Q: The target is the putative export-related chaperone CsaA, from Bacteria.
Target sequence: MFCSGRRPTAPGGGMQTISWNEFELVELRTGTVLDVQEFPQARTPAYIITVDFGDEIGVKKTSARVTHLYSRESLVGRQVLGVVNFPPRQIGPVRSEFLLTGFVQGDGSVVLAVPERPVANGLKLA
Starting design, a nanobody, with residues numbered sequentially along the chain: QVQLQESGGGLVQAGGSLRLSCAASGSSEPVLSWGWYRQAPGKQREFVAISADKSTYEAGSVKGRFTISRDNAKNTVYLQMNSLEPEDTAVYYCNVNVGNDKYWGQGTQVTVSA

Predicted starting complex, target first:
Amino acid sequence: MFCSGRRPTAPGGGMQTISWNEFELVELRTGTVLDVQEFPQARTPAYIITVDFGDEIGVKKTSARVTHLYSRESLVGRQVLGVVNFPPRQIGPVRSEFLLTGFVQGDGSVVLAVPERPVANGLKLA
Amino acid sequence: QVQLQESGGGLVQAGGSLRLSCAASGSSEPVLSWGWYRQAPGKQREFVAISADKSTYEAGSVKGRFTISRDNAKNTVYLQMNSLEPEDTAVYYCNVNVGNDKYWGQGTQVTVSA
Repeated sequence: MFCSGRRPTAPGGGMQTISWNEFELVELRTGTVLDVQEFPQARTPAYIITVDFGDEIGVKKTSARVTHLYSRESLVGRQVLGVVNFPPRQIGPVRSEFLLTGFVQGDGSVVLAVPERPVANGLKLA
Repeated sequence: QVQLQESGGGLVQAGGSLRLSCAASGSSEPVLSWGWYRQAPGKQREFVAISADKSTYEAGSVKGRFTISRDNAKNTVYLQMNSLEPEDTAVYYCNVNVGNDKYWGQGTQVTVSA
């Protein structure tokens, strides 16, 4: 199936290739979870998560569907990877300012993507 | 195995101040973050403050009155508690994150009398 877009893609199937510049457009940054709140207004179970992405980017909030595997206490103080250059989106009373990244498993649970070792906040994934 | 030693709790009159300390030992890896939690009688344990990297964050209920700080050379975190109120009476717990593991102290009692 050919998907339309700004550049042609190979017809018939397979994984579309990207350029180095396209990879670099995504601002995946390290951060540390500072606060996790219940989000009872969410239609699917979620938390409101506050993350420090370092001095350049600052502190940002999002909602994330990570309640299956993580308690609020288990999340506070952990490092995570977030995409910080999406436009903010309003989700009920919450303005989501980044995408918390992870891997969606077959049962719908999410395993967070994290730095393998402690790093400074705000480092860009390369 | 990480061990945490808390100190500085006690009895204080409303409006007073206390400074809690928590020293970590036994870790071969750096502490990723330092936190304070508290549990009042009959209530669930609640978040108070965290120090991680260059940032601190205090819960709304204590913001402006409590300040978290740390001394990396002493492997110690502090909680400066000012303008204490009877509602701040609780057992205060230190916690740390080291890698993917979270460790807790035994807690120190803070009692604020009217």
The structures and binding outcomes discussed here come from a structure prediction model; none is a measurement. What happens with leucine 32 to asparagine and serine 33 to tyrosine, both in CDR1?

A: In the starting design, Leu32 packs on the target's Arg78, Gln79 and Pro118, while Ser33 hydrogen-bonds to the backbone of Gly77. The changed design is predicted to bind far worse, so the start remains the best design so far. The model settles on no reliable placement, leaving no new contacts to read. Tyrosine's bulk beside Gly77 is a possible cause, but the two changes can't be separated.

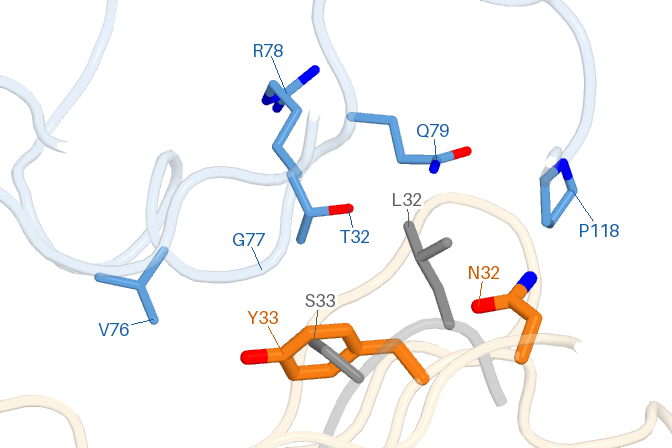
Leucine 32 to asparagine and serine 33 to tyrosine near target residues Gly77, Arg78, Gln79 and Pro118, with the old side chains gray, the new ones orange and the target's residues blue. Only one of the repeated predictions is pictured each time, with dashes for its possible hydrogen bonds; the discussion ignores those that don't recur across predictions.

Q: Next, serine 33 to aspartate, together with asparagine 97 to aspartate in CDR3?

A: Ser33 has its Gly77 contact, and Asn97 reaches the same stretch: its side chain hydrogen-bonds to the backbone of Val76 and packs on Gly77. With two aspartates there, the design is much less likely to bind, by the model, and the start is kept. No dependable pose emerges. Two added negative charges may sit poorly together, though no contacts are available to confirm it.

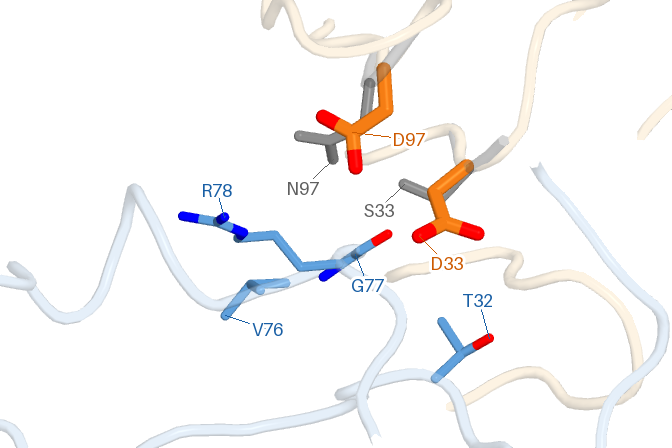
Serine 33 to aspartate and asparagine 97 to aspartate, laid onto the earlier design's pose, near target residues Val76, Gly77 and Arg78.

Q: What about aspartate 53 to alanine in CDR2, with lysine 102 to glutamate in CDR3?

A: Asp53 hydrogen-bonds to both the backbone and side chain of the target's Asn121. Lys102 hydrogen-bonds to the backbone of Glu73 and Val76 and packs on Ser74. This design scores far below the start, which stays in place, and its position on the target is left uncertain. Glu102 would bring a negative charge close to the target's Glu73, so repulsion is a likely contributor; losing Asp53's polar group may matter too.

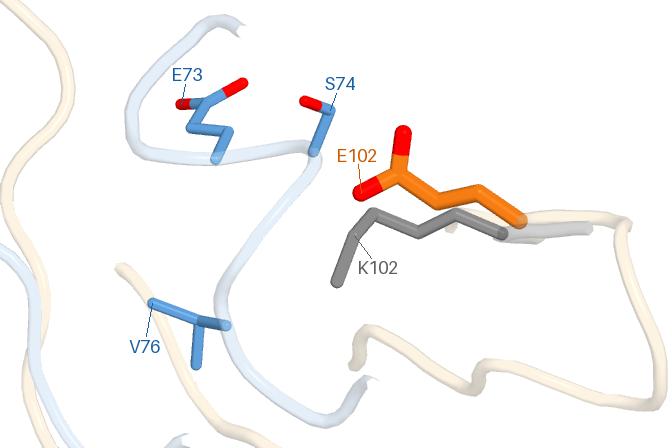
Lysine 102 to glutamate, laid onto the earlier design's pose, near target residues Glu73, Ser74 and Val76.

Q: Leucine 32 to glutamine, with serine 55 to arginine in CDR2?

A: Leu32 covers Arg78, Gln79 and Pro118; Ser55 hydrogen-bonds to the target's Asp52. The new pair is expected to be a stronger binder and becomes the best design so far. Arg55 forms a salt bridge with Asp52, packs on Val59 and hydrogen-bonds to the backbone of Gly54. Gln32 hydrogen-bonds to the backbone of Gly77 and packs on Gln79. Ala52 and Asp53 lose some contact. Arginine's positive charge suits Asp52, but the share owed to each change is unknown.

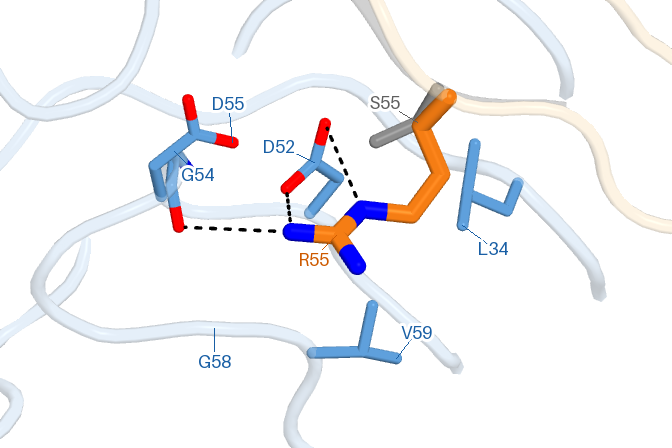
Serine 55 to arginine near target residues Asp52, Gly54, Asp55 and Val59.

Q: Building on that, alanine 52 to valine and tyrosine 57 to phenylalanine, both in CDR2?

A: Ala52 only grazes the target's Thr32. Tyr57 packs on Leu34 and Asp35 and hydrogen-bonds to Asp35. The calculation sees practically no difference, so the best design so far is unchanged. Val52 now packs on Thr32 and Leu34, while Phe57 keeps only its packing on Asp35. Added hydrophobic contact may offset the lost hydroxyl. The binder's Gln32 also gains contact with Gln79 and Pro118.

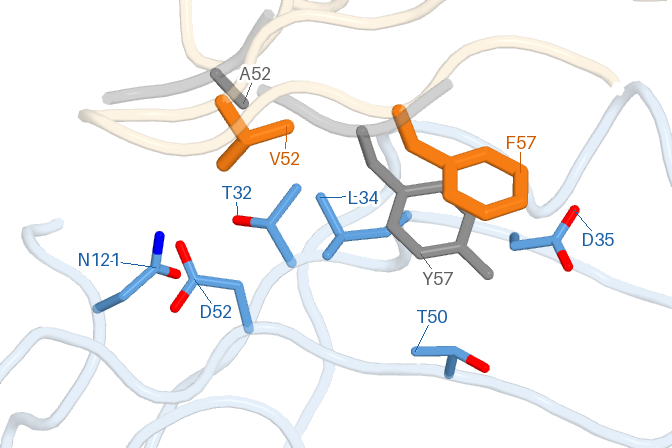
Alanine 52 to valine and tyrosine 57 to phenylalanine near target residues Thr32, Leu34 and Asp35.

Q: Aspartate 53 to glycine, with lysine 102 to glutamate?

A: In the current best, Asp53 has only a glancing contact with Asn121, while Lys102 packs on Ser74 and hydrogen-bonds to the backbone of Val76. The change is strongly disfavored by the calculation and is not carried forward. Again the model finds no trustworthy pose. Glu102 is common to this design and the earlier alanine 53 one, which fits a charge clash with Glu73, but position 53 changes both times, so the case is not isolated.

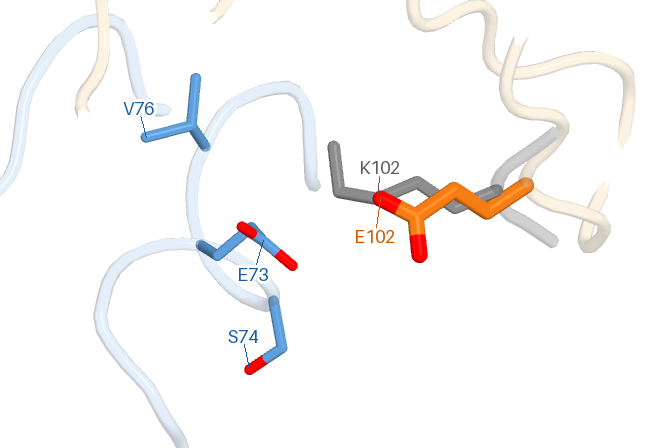
Lysine 102 to glutamate, laid onto the earlier design's pose, near target residues Glu73, Ser74 and Val76.

Q: In CDR3, asparagine 97 to glycine and glycine 99 to leucine?

A: Asn97 holds the backbone of Val76 and packs on Gly77; Gly99 just brushes Pro118. This design is predicted to bind worse, and the best design so far stands. Leu99 does pack on Pro118, as does Gln32, but Gly97 has no lasting contact and Lys102 leaves Ser74. Glycine has no side chain to replace asparagine's hydrogen bond, and the new hydrophobic contact apparently doesn't compensate.

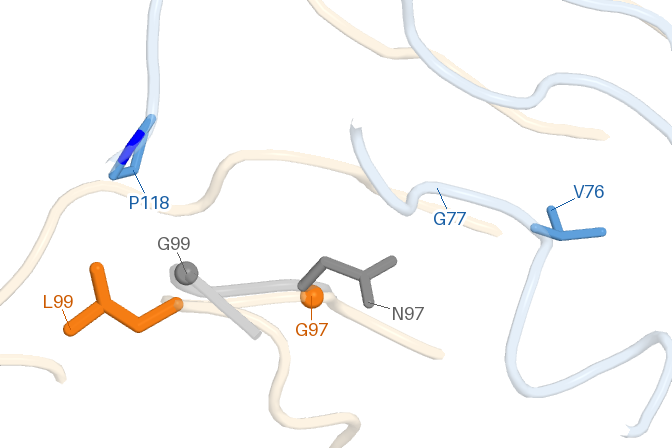
Asparagine 97 to glycine and glycine 99 to leucine near target residues Val76, Gly77 and Pro118.

Q: Serine 33 to threonine, with asparagine 97 to glutamine?

A: Ser33 packs on Gly77, and Asn97 makes its usual contacts with Val76 and Gly77. The outcome is a weaker predicted binder, so nothing is carried forward. Thr33 still packs on Gly77, but Gln97 merely skims it and loses the hydrogen bond to Val76. Glutamine has the same amide on a longer side chain, so length may be the problem. Gln32 gains Pro118 and Arg55 gains a salt bridge with Asp55, without rescuing the design.

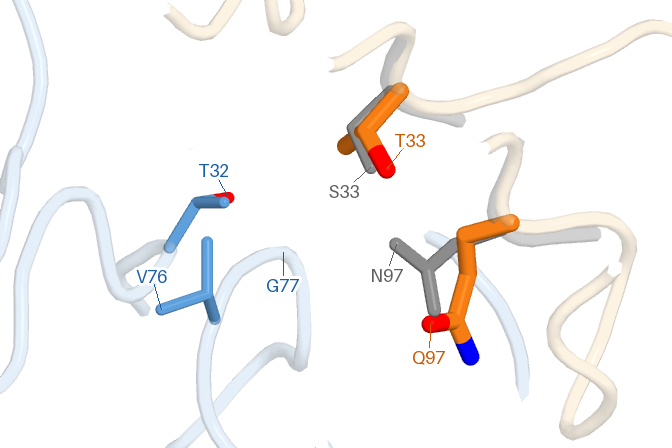
Serine 33 to threonine and asparagine 97 to glutamine near target residues Thr32, Val76 and Gly77.

Q: Glutamine 32 back to leucine, with isoleucine 50 to tyrosine in CDR2?

A: Gln32 hydrogen-bonds to the backbone of Gly77 and packs on Gln79; Ile50 packs on Leu34 and Val76. The altered design scores below the best so far, which is retained. Leu32 hardly touches Pro118. Tyr50 packs on Leu34 and hydrogen-bonds to Asp52, but the whole pose shifts: Tyr37 loses Glu73 and Phe47 loses Val76. Tyrosine's size may force that shift, though Leu32 could contribute.

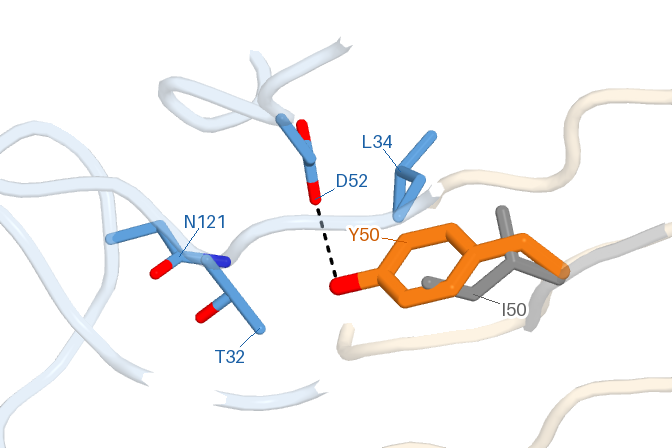
Isoleucine 50 to tyrosine, with the old binder laid onto the new pose, near target residues Leu34 and Asp52.

Q: Isoleucine 50 to valine, with asparagine 97 to serine?

A: Ile50 sits on Leu34 and Val76, and Asn97 hydrogen-bonds to the backbone of Val76. By the model, this design is far less likely to bind; the best one is untouched. Its pose can't be trusted, so there are no contacts to compare. Both new side chains are smaller, which may leave the area around Val76 less well filled.

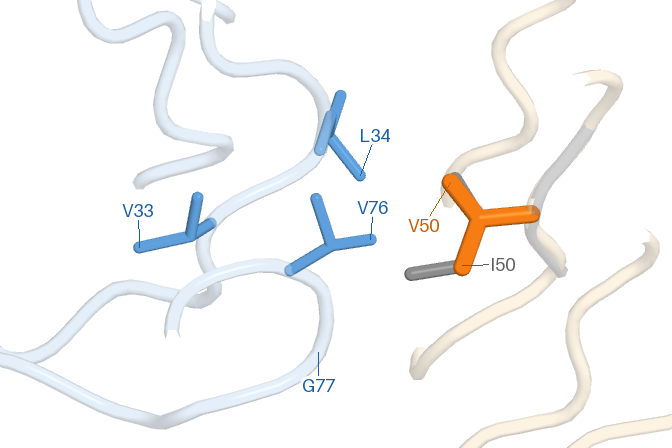
Isoleucine 50 to valine, laid onto the earlier design's pose, near target residues Leu34, Val76 and Gly77.

Q: And isoleucine 50 to leucine, with asparagine 97 to arginine?

A: The old residues touch the same places: Ile50 on Leu34 and Val76, Asn97 on Val76 and Gly77. The prediction is again far worse, and the change is dropped. The model gives no firm placement. Arg97 would put a positive charge near the target's Arg78, so repulsion is plausible; whether Leu50 also hurts can't be told.

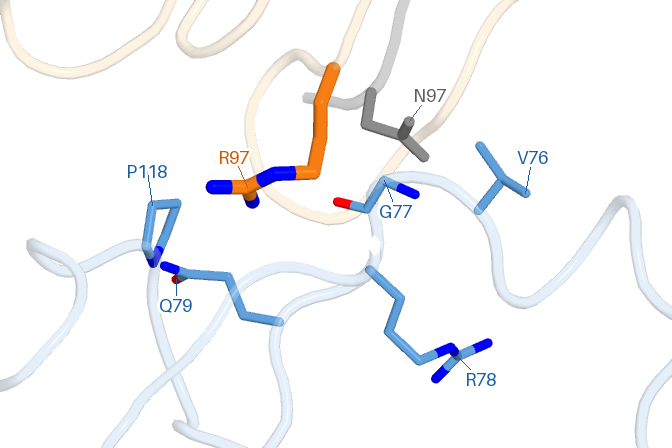
Asparagine 97 to arginine near target residues Val76, Gly77, Arg78 and Pro118.

Q: Glutamate 29 to leucine in CDR1, with aspartate 53 to glutamine?

A: Glu29 has no steady contact with the target, and Asp53 only grazes Asn121. The pair is favored by the calculation and becomes the best design so far. Gln53 hydrogen-bonds to the backbone of Val119 and Asn121 and to Asn121's side chain, and packs on Ala120. Leu29 still touches nothing steadily. Glutamine's longer, uncharged polar side chain probably suits this loop, though an indirect effect of Leu29 isn't excluded.

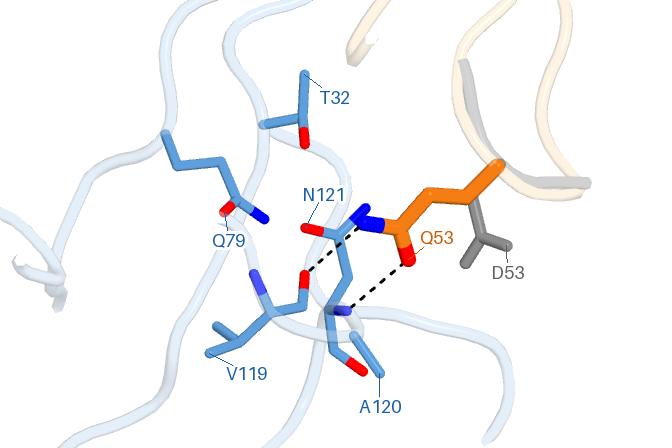
Aspartate 53 to glutamine near target residues Val119, Ala120 and Asn121.

Q: From there, glutamine 53 to asparagine and asparagine 97 to leucine?

A: Gln53 has its hydrogen bonds to Val119 and Asn121; Asn97 has its bond to the backbone of Val76. The new design is expected to be a much weaker binder and is set aside. Asn53 and Leu97 make only fleeting contacts, the pose moves, Phe47 loses Val76, and Lys54 loses its salt bridge with Asp55. Asparagine's shorter side chain may not reach as glutamine's does, but Leu97 changes at the same time.

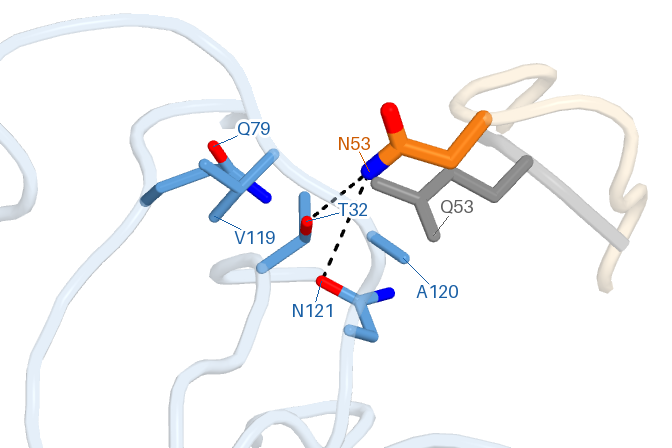
Glutamine 53 to asparagine near target residues Thr32, Gln79, Val119 and Asn121.

Q: Keeping glutamine 53, asparagine 97 to leucine and asparagine 100 to glycine, both in CDR3?

A: Asn97 still binds the backbone of Val76, while Asn100 has no steady contact. This version scores above the previous best and replaces it. Leu97 packs on Arg78, and Gly100 makes a hydrogen bond to Arg78 through its own backbone; Lys102 gives up Ser74. The two contacts with Arg78 may repay the loss at Val76. Leucine 97 accompanies a far worse result beside Asn53, so its effect seems to depend on its partners.

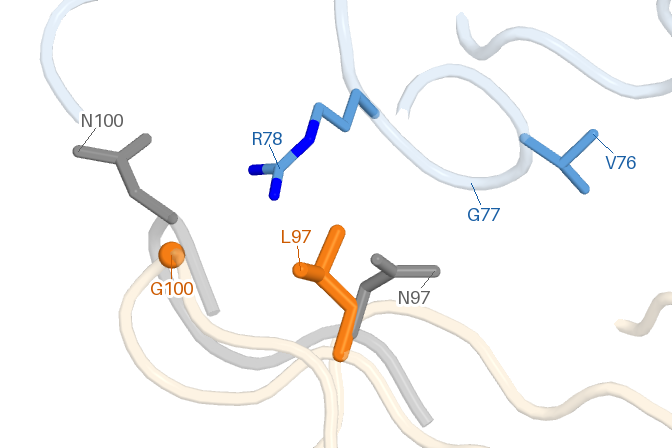
Asparagine 97 to leucine and asparagine 100 to glycine near target residues Val76, Gly77 and Arg78.

Q: Glutamine 53 to proline, with tyrosine 57 to histidine?

A: Gln53 bonds to Val119 and Asn121; Tyr57 packs on Leu34 and Asp35 and hydrogen-bonds to Asp35. The design is predicted to bind far worse, and the best so far remains. His57 keeps all of Tyr57's contacts, whereas Pro53 holds nothing steadily and Arg55 loses Leu34. Suspicion therefore falls on proline, which lacks glutamine's polar side chain, without proving it.

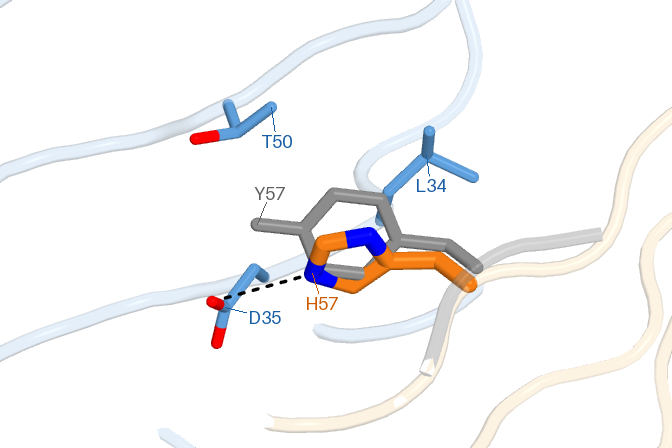
Tyrosine 57 to histidine near target residues Leu34, Asp35 and Thr50.

Q: Serine 33 to alanine, with glycine 100 to aspartate?

A: Ser33 packs on Gly77, and Gly100's backbone hydrogen-bonds to Arg78. The result is roughly level with the best design so far, which is kept. Ala33 scarcely meets Gly77, Asp100 has no steady contact, and Leu97 moves from Arg78 to Gly77. That shift may make up part of the loss, but the contacts don't fully explain the tie.

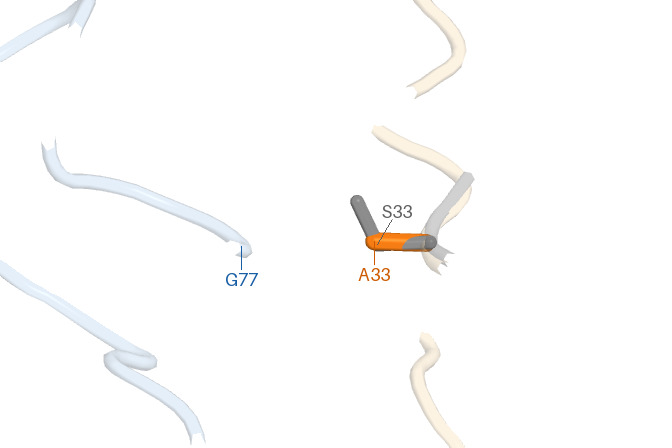
Serine 33 to alanine near target residue Gly77.

Q: Arginine 55 to methionine, with glycine 100 to tryptophan?

A: Arg55 packs on Leu34, Asp52 and Val59 and forms the salt bridge with Asp52; Gly100 has its backbone bond to Arg78. By the model, the changed design is less likely to bind, so the best is unchanged. Met55 still packs on Leu34 and Asp52, and Trp100 keeps the backbone bond while adding Val114 and Glu116. Uncharged methionine can't pair with Asp52, a likely cost, though Trp100 may also play a part.

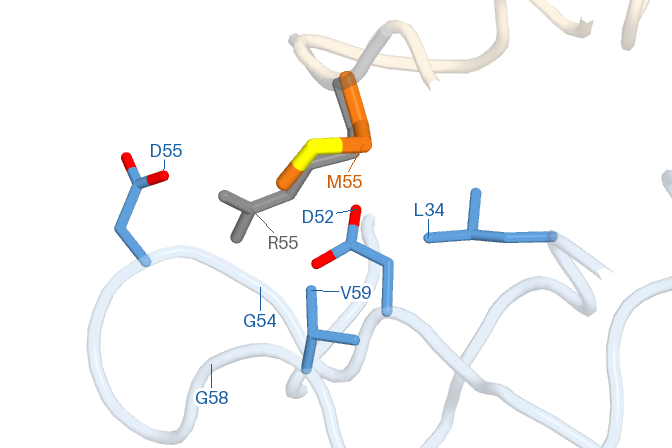
Arginine 55 to methionine near target residues Leu34, Asp52, Gly54 and Val59.

Q: Which design is the overall best, and what does this target want from a binder?

A: The best is the one with leucine 97 and glycine 100, which also carries leucine 29, glutamine 32, glutamine 53 and arginine 55. It is predicted to bind far better than the start.
Final sequence: QVQLQESGGGLVQAGGSLRLSCAASGSSLPVQSWGWYRQAPGKQREFVAISAQKRTYEAGSVKGRFTISRDNAKNTVYLQMNSLEPEDTAVYYCNVLVGGDKYWGQGTQVTVSA

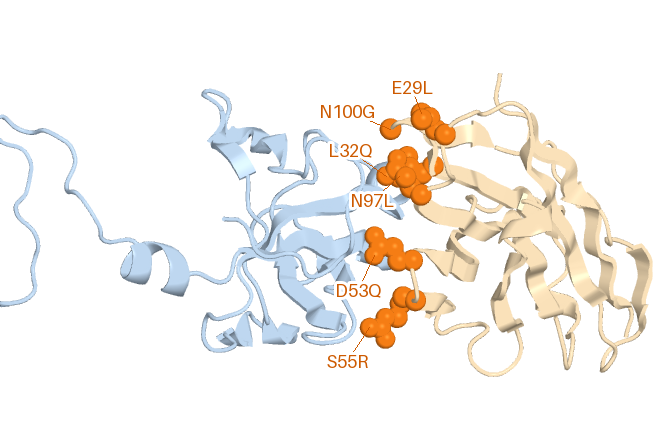
The whole final complex, with the target pale blue, the binder pale orange and the side chains that differ from the start shown as orange spheres.

A: The predictions favor a positive residue at 55, facing Asp52, and a long, uncharged polar one at 53, reaching Val119 and Asn121; alanine, glycine, asparagine and proline at 53 all appear in far worse designs. They favor isoleucine at 50, against Leu34 and Val76, since valine, leucine and tyrosine all accompany losses. Lysine at 102 looks worth keeping, and glutamate there, near Glu73, worth avoiding. Each of these changes comes with a partner, so the lessons are likely rather than proven.

Position 97 depends on context: asparagine serves well until leucine arrives with glycine 100, while aspartate, arginine, serine, glycine and glutamine all coincide with weaker predictions. Positions 33 and 57 tolerate some change, as alanine 33 and phenylalanine 57 each appear in a design that holds level. Arg45, which pairs with Glu73 in the final design, is never varied, so its importance remains untested.